How does a protein take hold of a helical surface where greasy side chains sit right beside charged ones? It has to cover leucine and valine without leaving the neighbouring glutamates and lysine stranded. That was the problem posed by our target, a Nitrosopumilus output domain-containing protein, and the binder was a nanobody.

Here is the target sequence: MSESYDEYRELVAVAVEHALLVMGKLEFHKIQSVLHERYGITTANSLDNPEYLKNILRDYFGNSYQDILDTIYQVIDDKKDVKVIKDFLYVMGT

And here is the starting nanobody: QVQLVESGGGLVQPGRSLRLSCAASGYLFSYAYVAWYRQAPGKQRELVASILSDGDTDYADSVKGRFTISRDNGKNTVYLQMNSLKPEDTAVYYCNVLAGEYWGQGTQVTVSS

Computed backbone of the complex, before any changes:
């Protein structure tokens, strides 16, 4: 992976982590546990795994999923037009 | 890539204070959940204190009332103020972000007569 890709992976990881912690510390730890148990990943792997992340978050949060997405969009902000991030956000939003 | 640099460790007598710093790169820091961990020889790394982006904190029972974590987002730095140090606090102290994904190199704290 290039240095630019690593930076985008880090941004997306922080955005997802932050969005979950806004929901609550318990919710954050639960999601980390489910990601690990089901797919062997953590929120640090979010950029590479949007479908897995989306499925778990929709299942767990239901109608509150959009609140998580809104927070992710806020953190990503001026990087939302970067190709790999735009693709990630498209999957998360559909 | 996220880079973390810890500083402020040293050798001090019991009852004295130290202030550790963790300097981090970039704007990622202002949203990050940052934690201090420590590892004594022969022991597992243990959580000491953590701080959310909004300033909300948690502490291990063993340090509550003695240690204070704080952050300065303008300087991309998290601090650990360690008061009333005990020999049991002797360890390498690490800062961490992204749920254990990124660690600094650590700073040694030794509390000894």
């Amino acid at each position: 992976m290039s240095e630019s890709y690593d930076e985008y992976r880090e941004l997306v990881a922080v955005a997802v982590e932050h969005a979950l912690l806004v929901m609550g510390k318990l919710e954050f730890h639960k999601i980390q546990s489910v990601l690990h148990e089901r797919y062997g990943i953590t929120t640090a792997n979010s950029l590479d795994n949007p479908e897995y992340l989306k499925n778990i978050l929709r299942d767990y949060f239901g109608n509150s999923y959009q609140d998580i997405l809104d927070t992710i969009y806020q953190v990503i902000d001026d990087k939302k037009d970067v190709k790999v991030i735009k693709d990630f956000l498209y999957v998360m939003g559909t | 890539q996220v880079q973390l640099v810890e500083s402020g460790g040293g050798l001090v007598q019991p009852g004295r204070s130290l202030r550790l710093s963790c300097a981090a790169s970039g704007y990622l820091f202002s949203y990050a959940y940052v934690a201090w961990y420590r590892q004594a020889p022969g022991k597992q790394r243990e959580l000491v204190a953590s701080i959310l982006s909004d300033g909300d904190t948690d502490y291990a029972d063993s340090v509550k009332g003695r240690f204070t974590i704080s952050r300065d987002n303008g300087k991309n730095t998290v601090y650990l103020q360690m008061n009333s140090l005990k020999p049991e606090d002797t360890a390498v102290y690490y800062c961490n972000v992204l749920a254990g994904e990124y660690w600094g190199q650590g700073t040694q704290v030794t509390v000894s007569s």

Residues are numbered sequentially along each chain, without an antibody numbering scheme. The interfaces were all generated by a model and their effects on binding were computed from those structures, so nothing here was measured. Each mutant was built on the best design so far, the incumbent, and compared with it.

We begin with T57N/L98F. The binder's Thr57, in CDR2, only grazed the target's Lys25, while Leu98, in CDR3, lay against target Ala13 and Val14. The pair was predicted to diminish binding severely, and no reliable docked structure emerged. A phenyl ring may have been too bulky for that spot, but the two substitutions could not be separated.

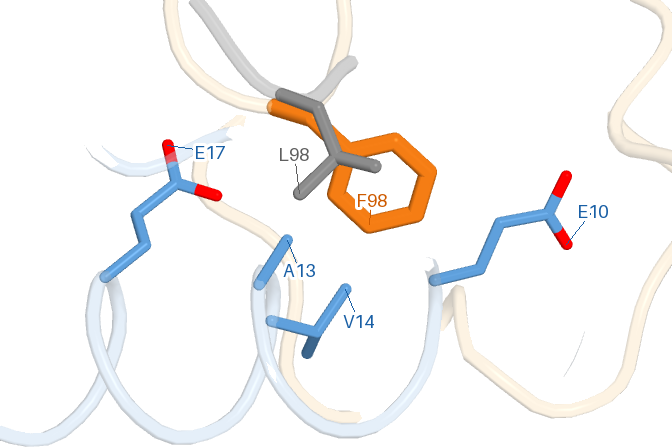
The L98F site near Glu10, Ala13, Val14 and Glu17, with the old side chain in gray, the new one in orange and target residues in blue. Dashes in these pictures mark polar contacts in a single prediction; the description keeps to bonds found in a majority of the models.

L28Y changed a CDR1 leucine that rested on the target's Glu10, Leu11 and Val14. Predicted binding fell sharply. The tyrosine kept only Leu11 and the nanobody shifted, gaining some CDR3 packing but losing both Val2's hold on target Glu10 and Asp58's salt bridge to target Lys25. The long ring apparently did not fit where leucine had.

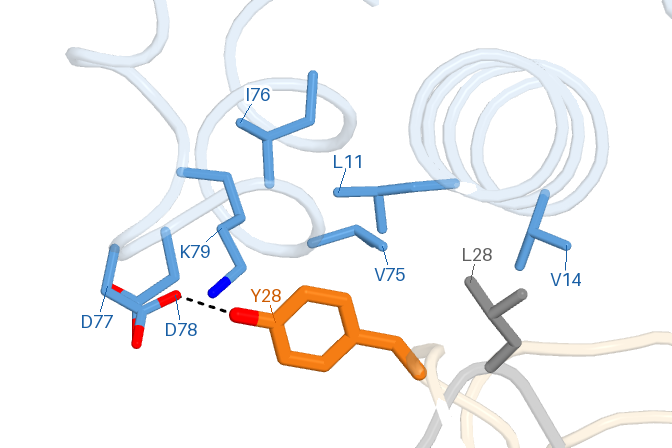
L28Y beside target Leu11, Val14 and Val75.

Y102V replaced a CDR3 tyrosine that both hydrogen-bonded to the target's Glu10 and leaned on it. Binding was predicted to stay much the same. Valine made no lasting contact with the target, which suggests that the tyrosine's interactions were worth little on balance.

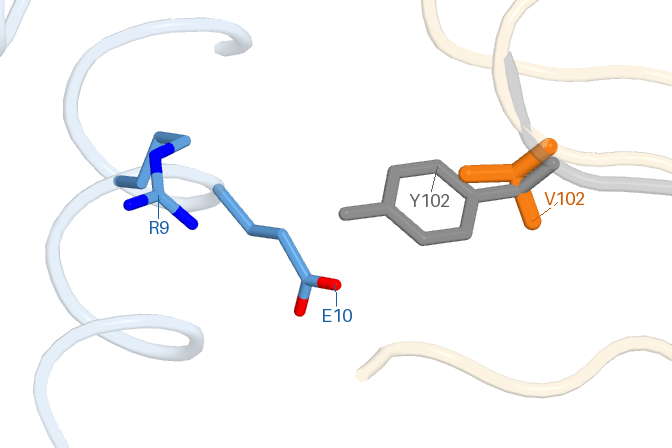
Y102V with target Arg9 and Glu10.

Back in CDR1, Y27A removed a ring that sat against the target's Leu11. The prediction was essentially unchanged. Alanine had no consistent partner, so the ring had probably contributed little, and the starting design remained the incumbent.

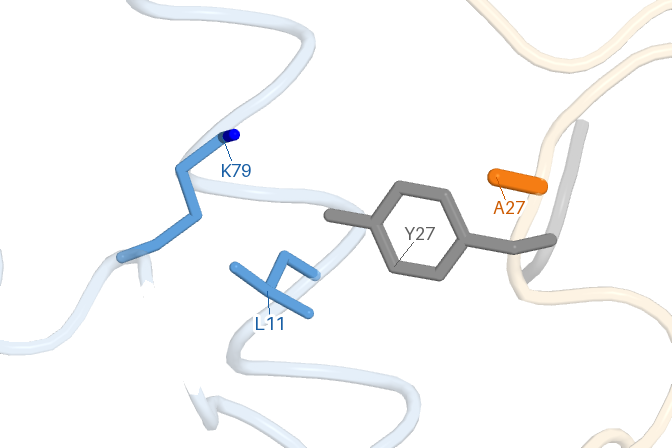
Y27A with target Leu11 and Lys79.

D58M altered a CDR2 aspartate that formed a salt bridge with the target's Lys25. This mutant was predicted to diminish binding greatly, and it could not be placed on the target with confidence. Methionine offers a lysine no countercharge, so the lost ion pair was the likely cause.

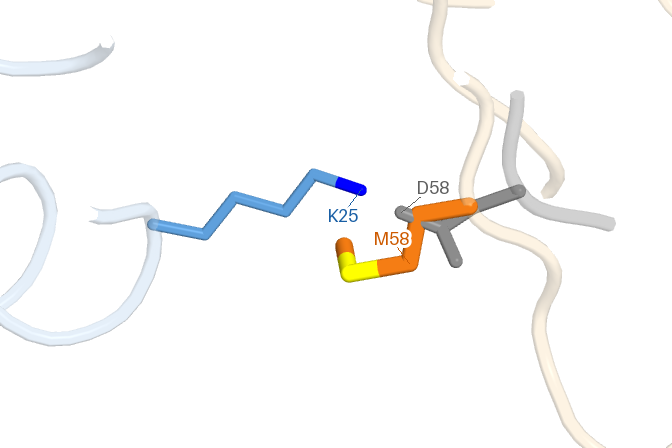
D58M and target Lys25.

Y27I returned to the binder tyrosine that lay on target Leu11. It was predicted to boost binding substantially, and it became the incumbent. Isoleucine settled against target Val14 instead, while the binder's Val2 gave up a backbone hydrogen bond to Glu10. Since simply removing the ring had made no difference, the gain plausibly came from a branched hydrocarbon meeting the valine.

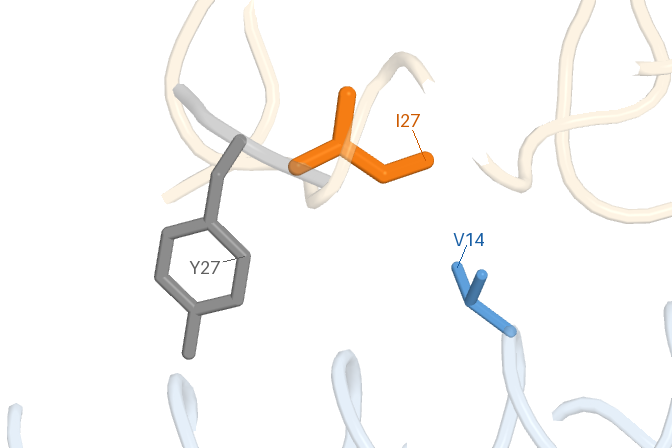
Y27I near target Val14, with the old binder superimposed on the new pose.

On that background, L98G stripped away the CDR3 side chain covering target Ala13 and Val14. A steep drop in binding was predicted, with no dependable pose. Glycine would leave that nonpolar patch bare and could also loosen the loop.

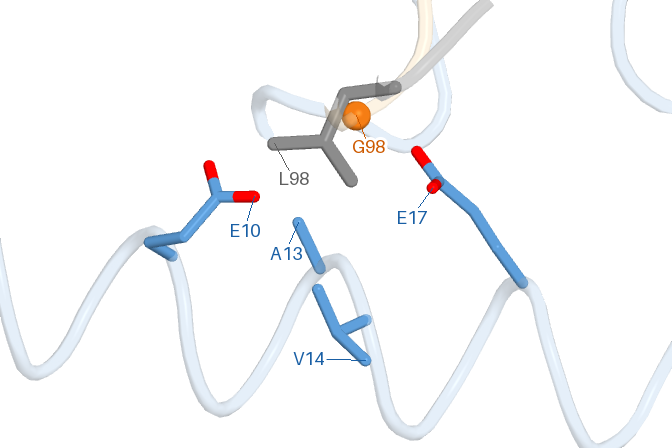
L98G facing target Glu10, Ala13, Val14 and Glu17.

D56W/Y102K changed two polar contacts at once: Asp56's salt bridge to target Lys25, and Tyr102's hydrogen bond and packing with target Glu10. Together they were predicted to diminish binding heavily. Lys102 did pair with Glu10, but Trp56 found no stable partner, and the binder's Tyr33 and Leu52 lost contact with target Phe28 and Lys25, respectively. Position 102 had tolerated valine, so I suspect the loss of Asp56, though this mutant did not isolate it.

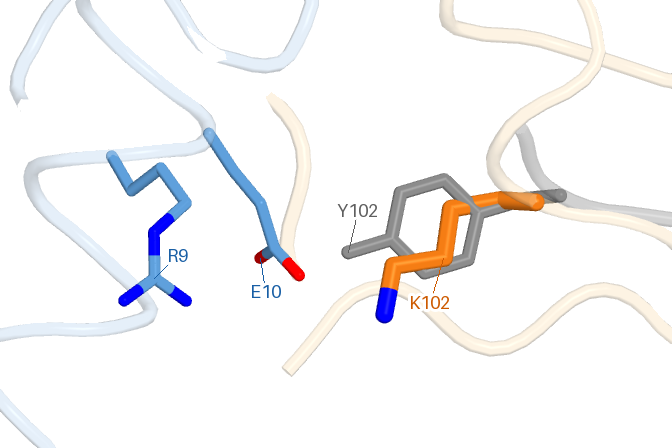
The Y102K substitution with target Arg9 and Glu10.

L98V shortened the binder leucine on target Ala13 and Val14 by one carbon. The model predicted much weaker binding. Valine touched target Glu17 instead of those two residues. Being hydrophobic was evidently not enough here, and the position seemed to need leucine's reach and shape.

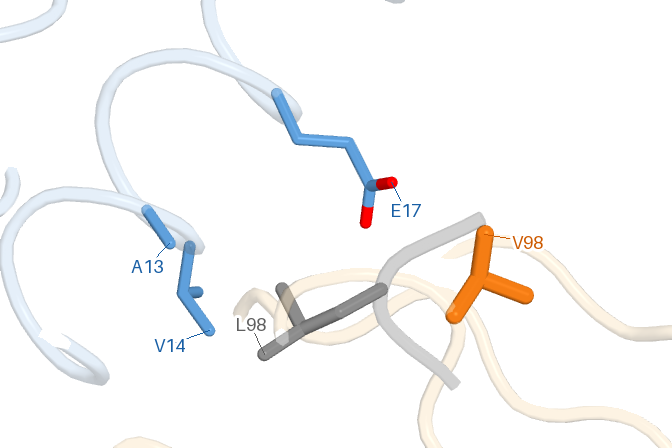
L98V among target Ala13, Val14 and Glu17.

Next door, A99P changed an alanine that, in the incumbent, just brushed the target's Glu17, Phe28 and Gln32. It was predicted to diminish binding drastically, and no convincing complex formed. Such light contacts hardly explained that. Proline restricts the backbone and lacks an amide hydrogen, so it may have distorted CDR3.

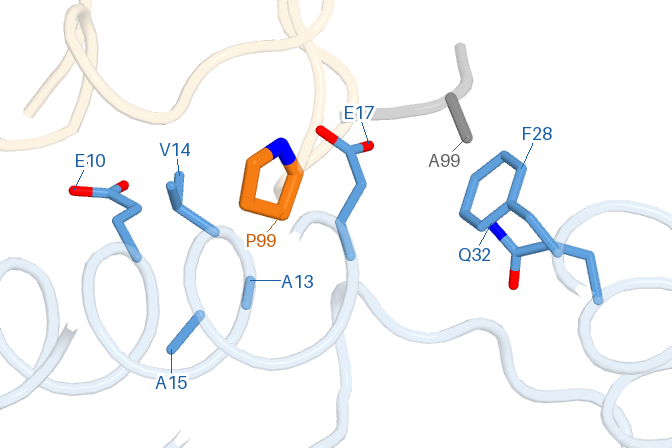
A99P near target Glu17, Phe28 and Gln32, with the mutant overlaid on the earlier design's pose.

I27N put an amide in place of the binder isoleucine on target Val14. Binding was predicted to fall far below the incumbent's, and the docking became uncertain. Asparagine is similar in size but polar, which supported the idea that isoleucine's advantage was its nonpolar contact.

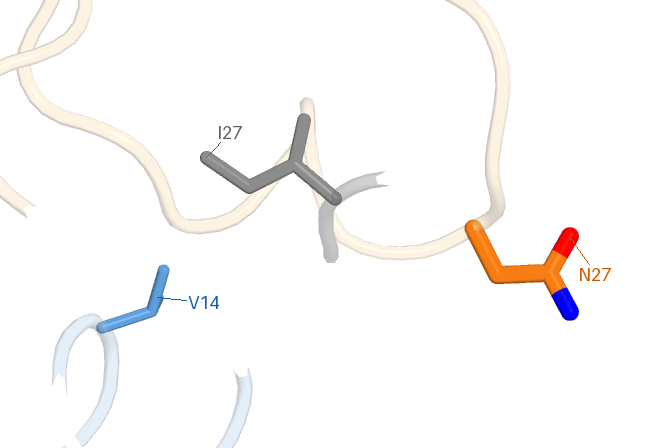
I27N near target Val14, with the mutant overlaid on the earlier design's pose.

L28H revisited the binder's Leu28, which by now only skimmed target Leu11, Val14 and Val75. No real change in binding was predicted. Histidine hydrogen-bonded to Glu10 through both side chain and backbone, and nestled against Glu10 and Leu11. Those bonds perhaps only repaid the cost of taking polar groups out of water, and leucine stayed.

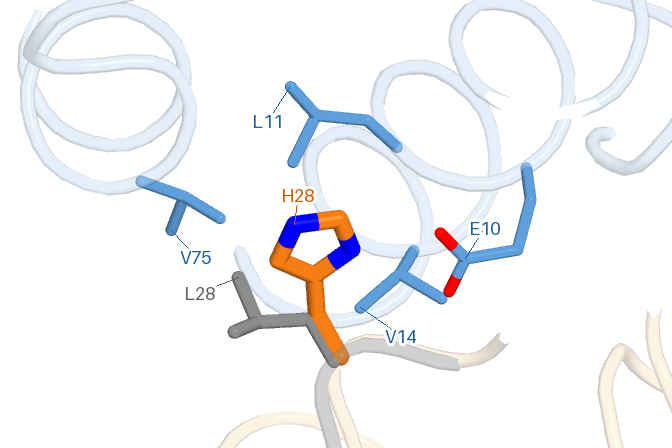
L28H with target Glu10, Leu11, Val14 and Val75.

Y33M replaced a CDR1 tyrosine that lay across the target's Glu17, Leu21 and Phe28 and made a backbone hydrogen bond to Glu17. The two designs came out about level in predicted binding, so tyrosine was kept. Methionine lost Glu17 but held on to Leu21 and Phe28, suggesting that covering this hydrophobic pair was sufficient.

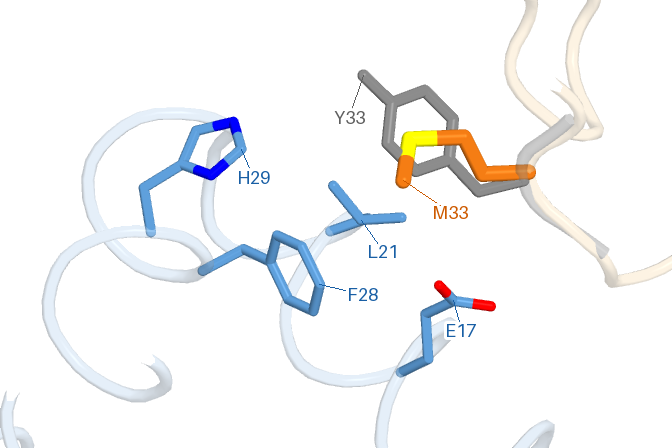
Y33M with target Glu17, Leu21, Phe28 and His29.

L28Y was then tried on the Ile27 background, where the leucine lightly touched target Leu11, Val14 and Val75. It was predicted to diminish binding, clearly though less severely than before. Again tyrosine packed against Leu11 alone. Given that histidine was tolerated, the trouble was more likely size than aromatic character.

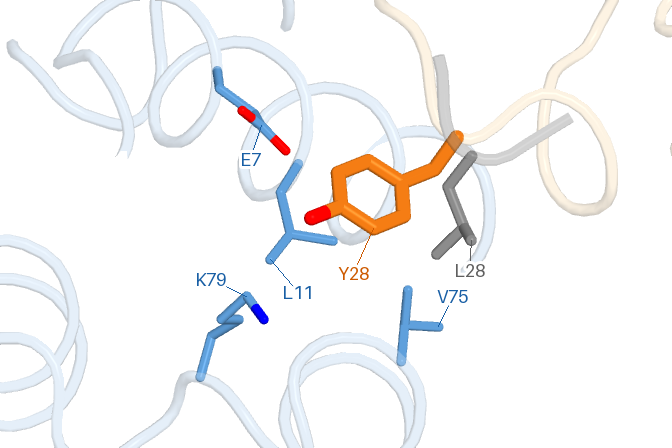
L28Y with target Glu7, Leu11, Val75 and Lys79.

A32L enlarged a CDR1 alanine that made only glancing contact with target Val14 and Glu17. This was predicted to boost binding, and the mutant took over as the incumbent. Leucine grazed the same residues, so the contacts did not explain the gain. It may have helped brace the loop.

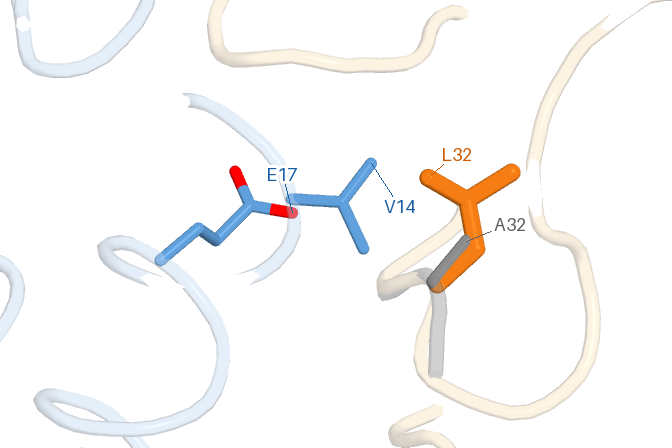
A32L near target Val14 and Glu17.

L52E/T57A changed two CDR2 residues: Leu52, which lay against target Leu21 and Lys25, and Thr57, at the fringe of Lys25. Predicted binding rose, and both substitutions were carried forward. Glu52 kept the leucine's packing and added a salt bridge to Lys25, while Ala57 stayed peripheral. Elsewhere, the binder's Tyr33 made a backbone hydrogen bond to Glu17, and its Ala99 reached Thr42. The new ion pair was an attractive explanation, but neither substitution was tested alone.

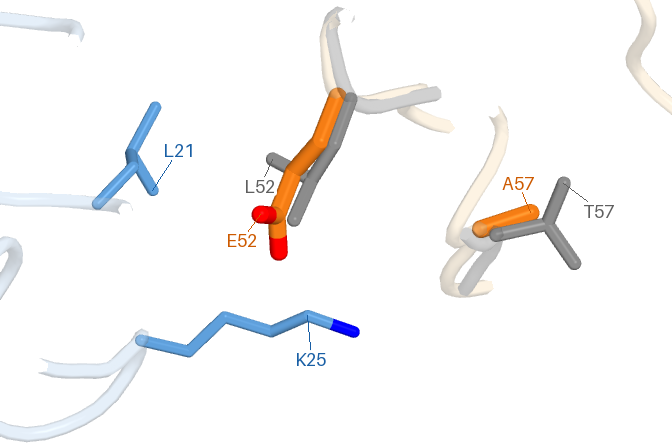
L52E/T57A with target Leu21 and Lys25.

D56S/L98E exchanged the binder's Asp56, paired with target Lys25, and its Leu98, now resting on target Glu10, Ala13 and Val14. The combination was predicted to diminish binding profoundly and gave no trustworthy pose. Serine removed a countercharge, while glutamate brought an acid to a nonpolar patch flanked by acids. Either could have been responsible.

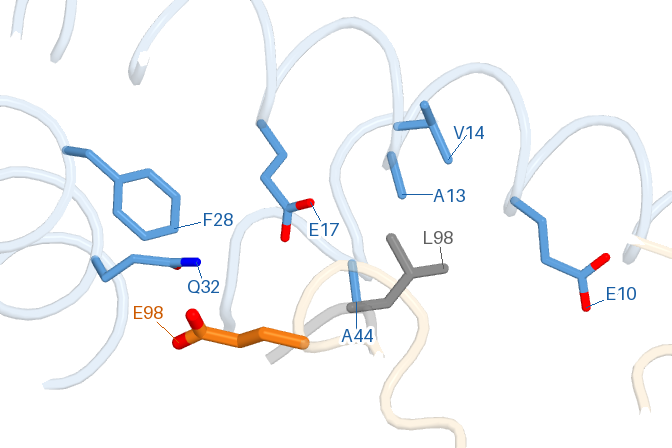
L98E near target Glu10, Ala13, Val14 and Glu17, with the mutant overlaid on the earlier design's pose.

The best design overall therefore carried Y27I/A32L/L52E/T57A. It was predicted to bind far better than the starting nanobody, with a confidently modelled interface.

Here is its sequence: QVQLVESGGGLVQPGRSLRLSCAASGILFSYLYVAWYRQAPGKQRELVASIESDGDADYADSVKGRFTISRDNGKNTVYLQMNSLKPEDTAVYYCNVLAGEYWGQGTQVTVSS

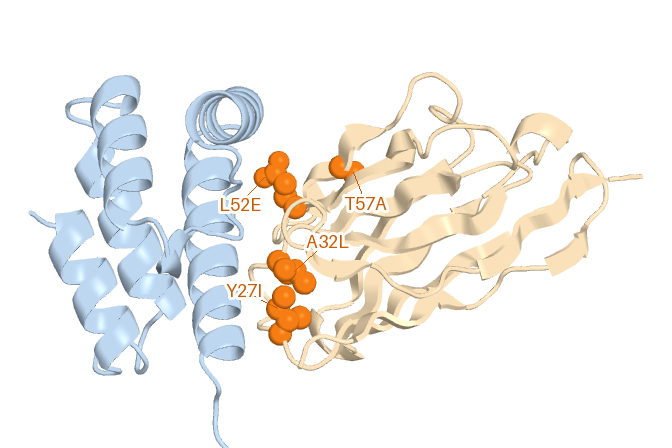
The whole final complex, with the target in pale blue, the binder in pale orange and side chains that differ from the start as orange spheres.

So what did this target want? First, the predictions favored well-fitted aliphatic side chains around its Ala13 and Val14, namely the binder's Ile27 and Leu98. They also preferred leucine to alanine at binder position 32, for reasons that stayed unclear. Second, they favored acids around the target's Lys25. Asp58 had the most direct support, while the evidence for Glu52 and Asp56 came from double mutants.

Between those sites, tyrosine or methionine at binder position 33 served to cover target Leu21 and Phe28. The binder's Tyr31 and Ser53 engaged target His18 but were never varied. Around target Glu10, hydrogen bonds from binder positions 28 and 102 seemed optional.

The predictions argued against asparagine at binder position 27, tyrosine at 28, a shorter side chain at 98, proline at 99, and giving up the acid at 58. What they favored was a close nonpolar fit at Val14 together with negative charge at Lys25.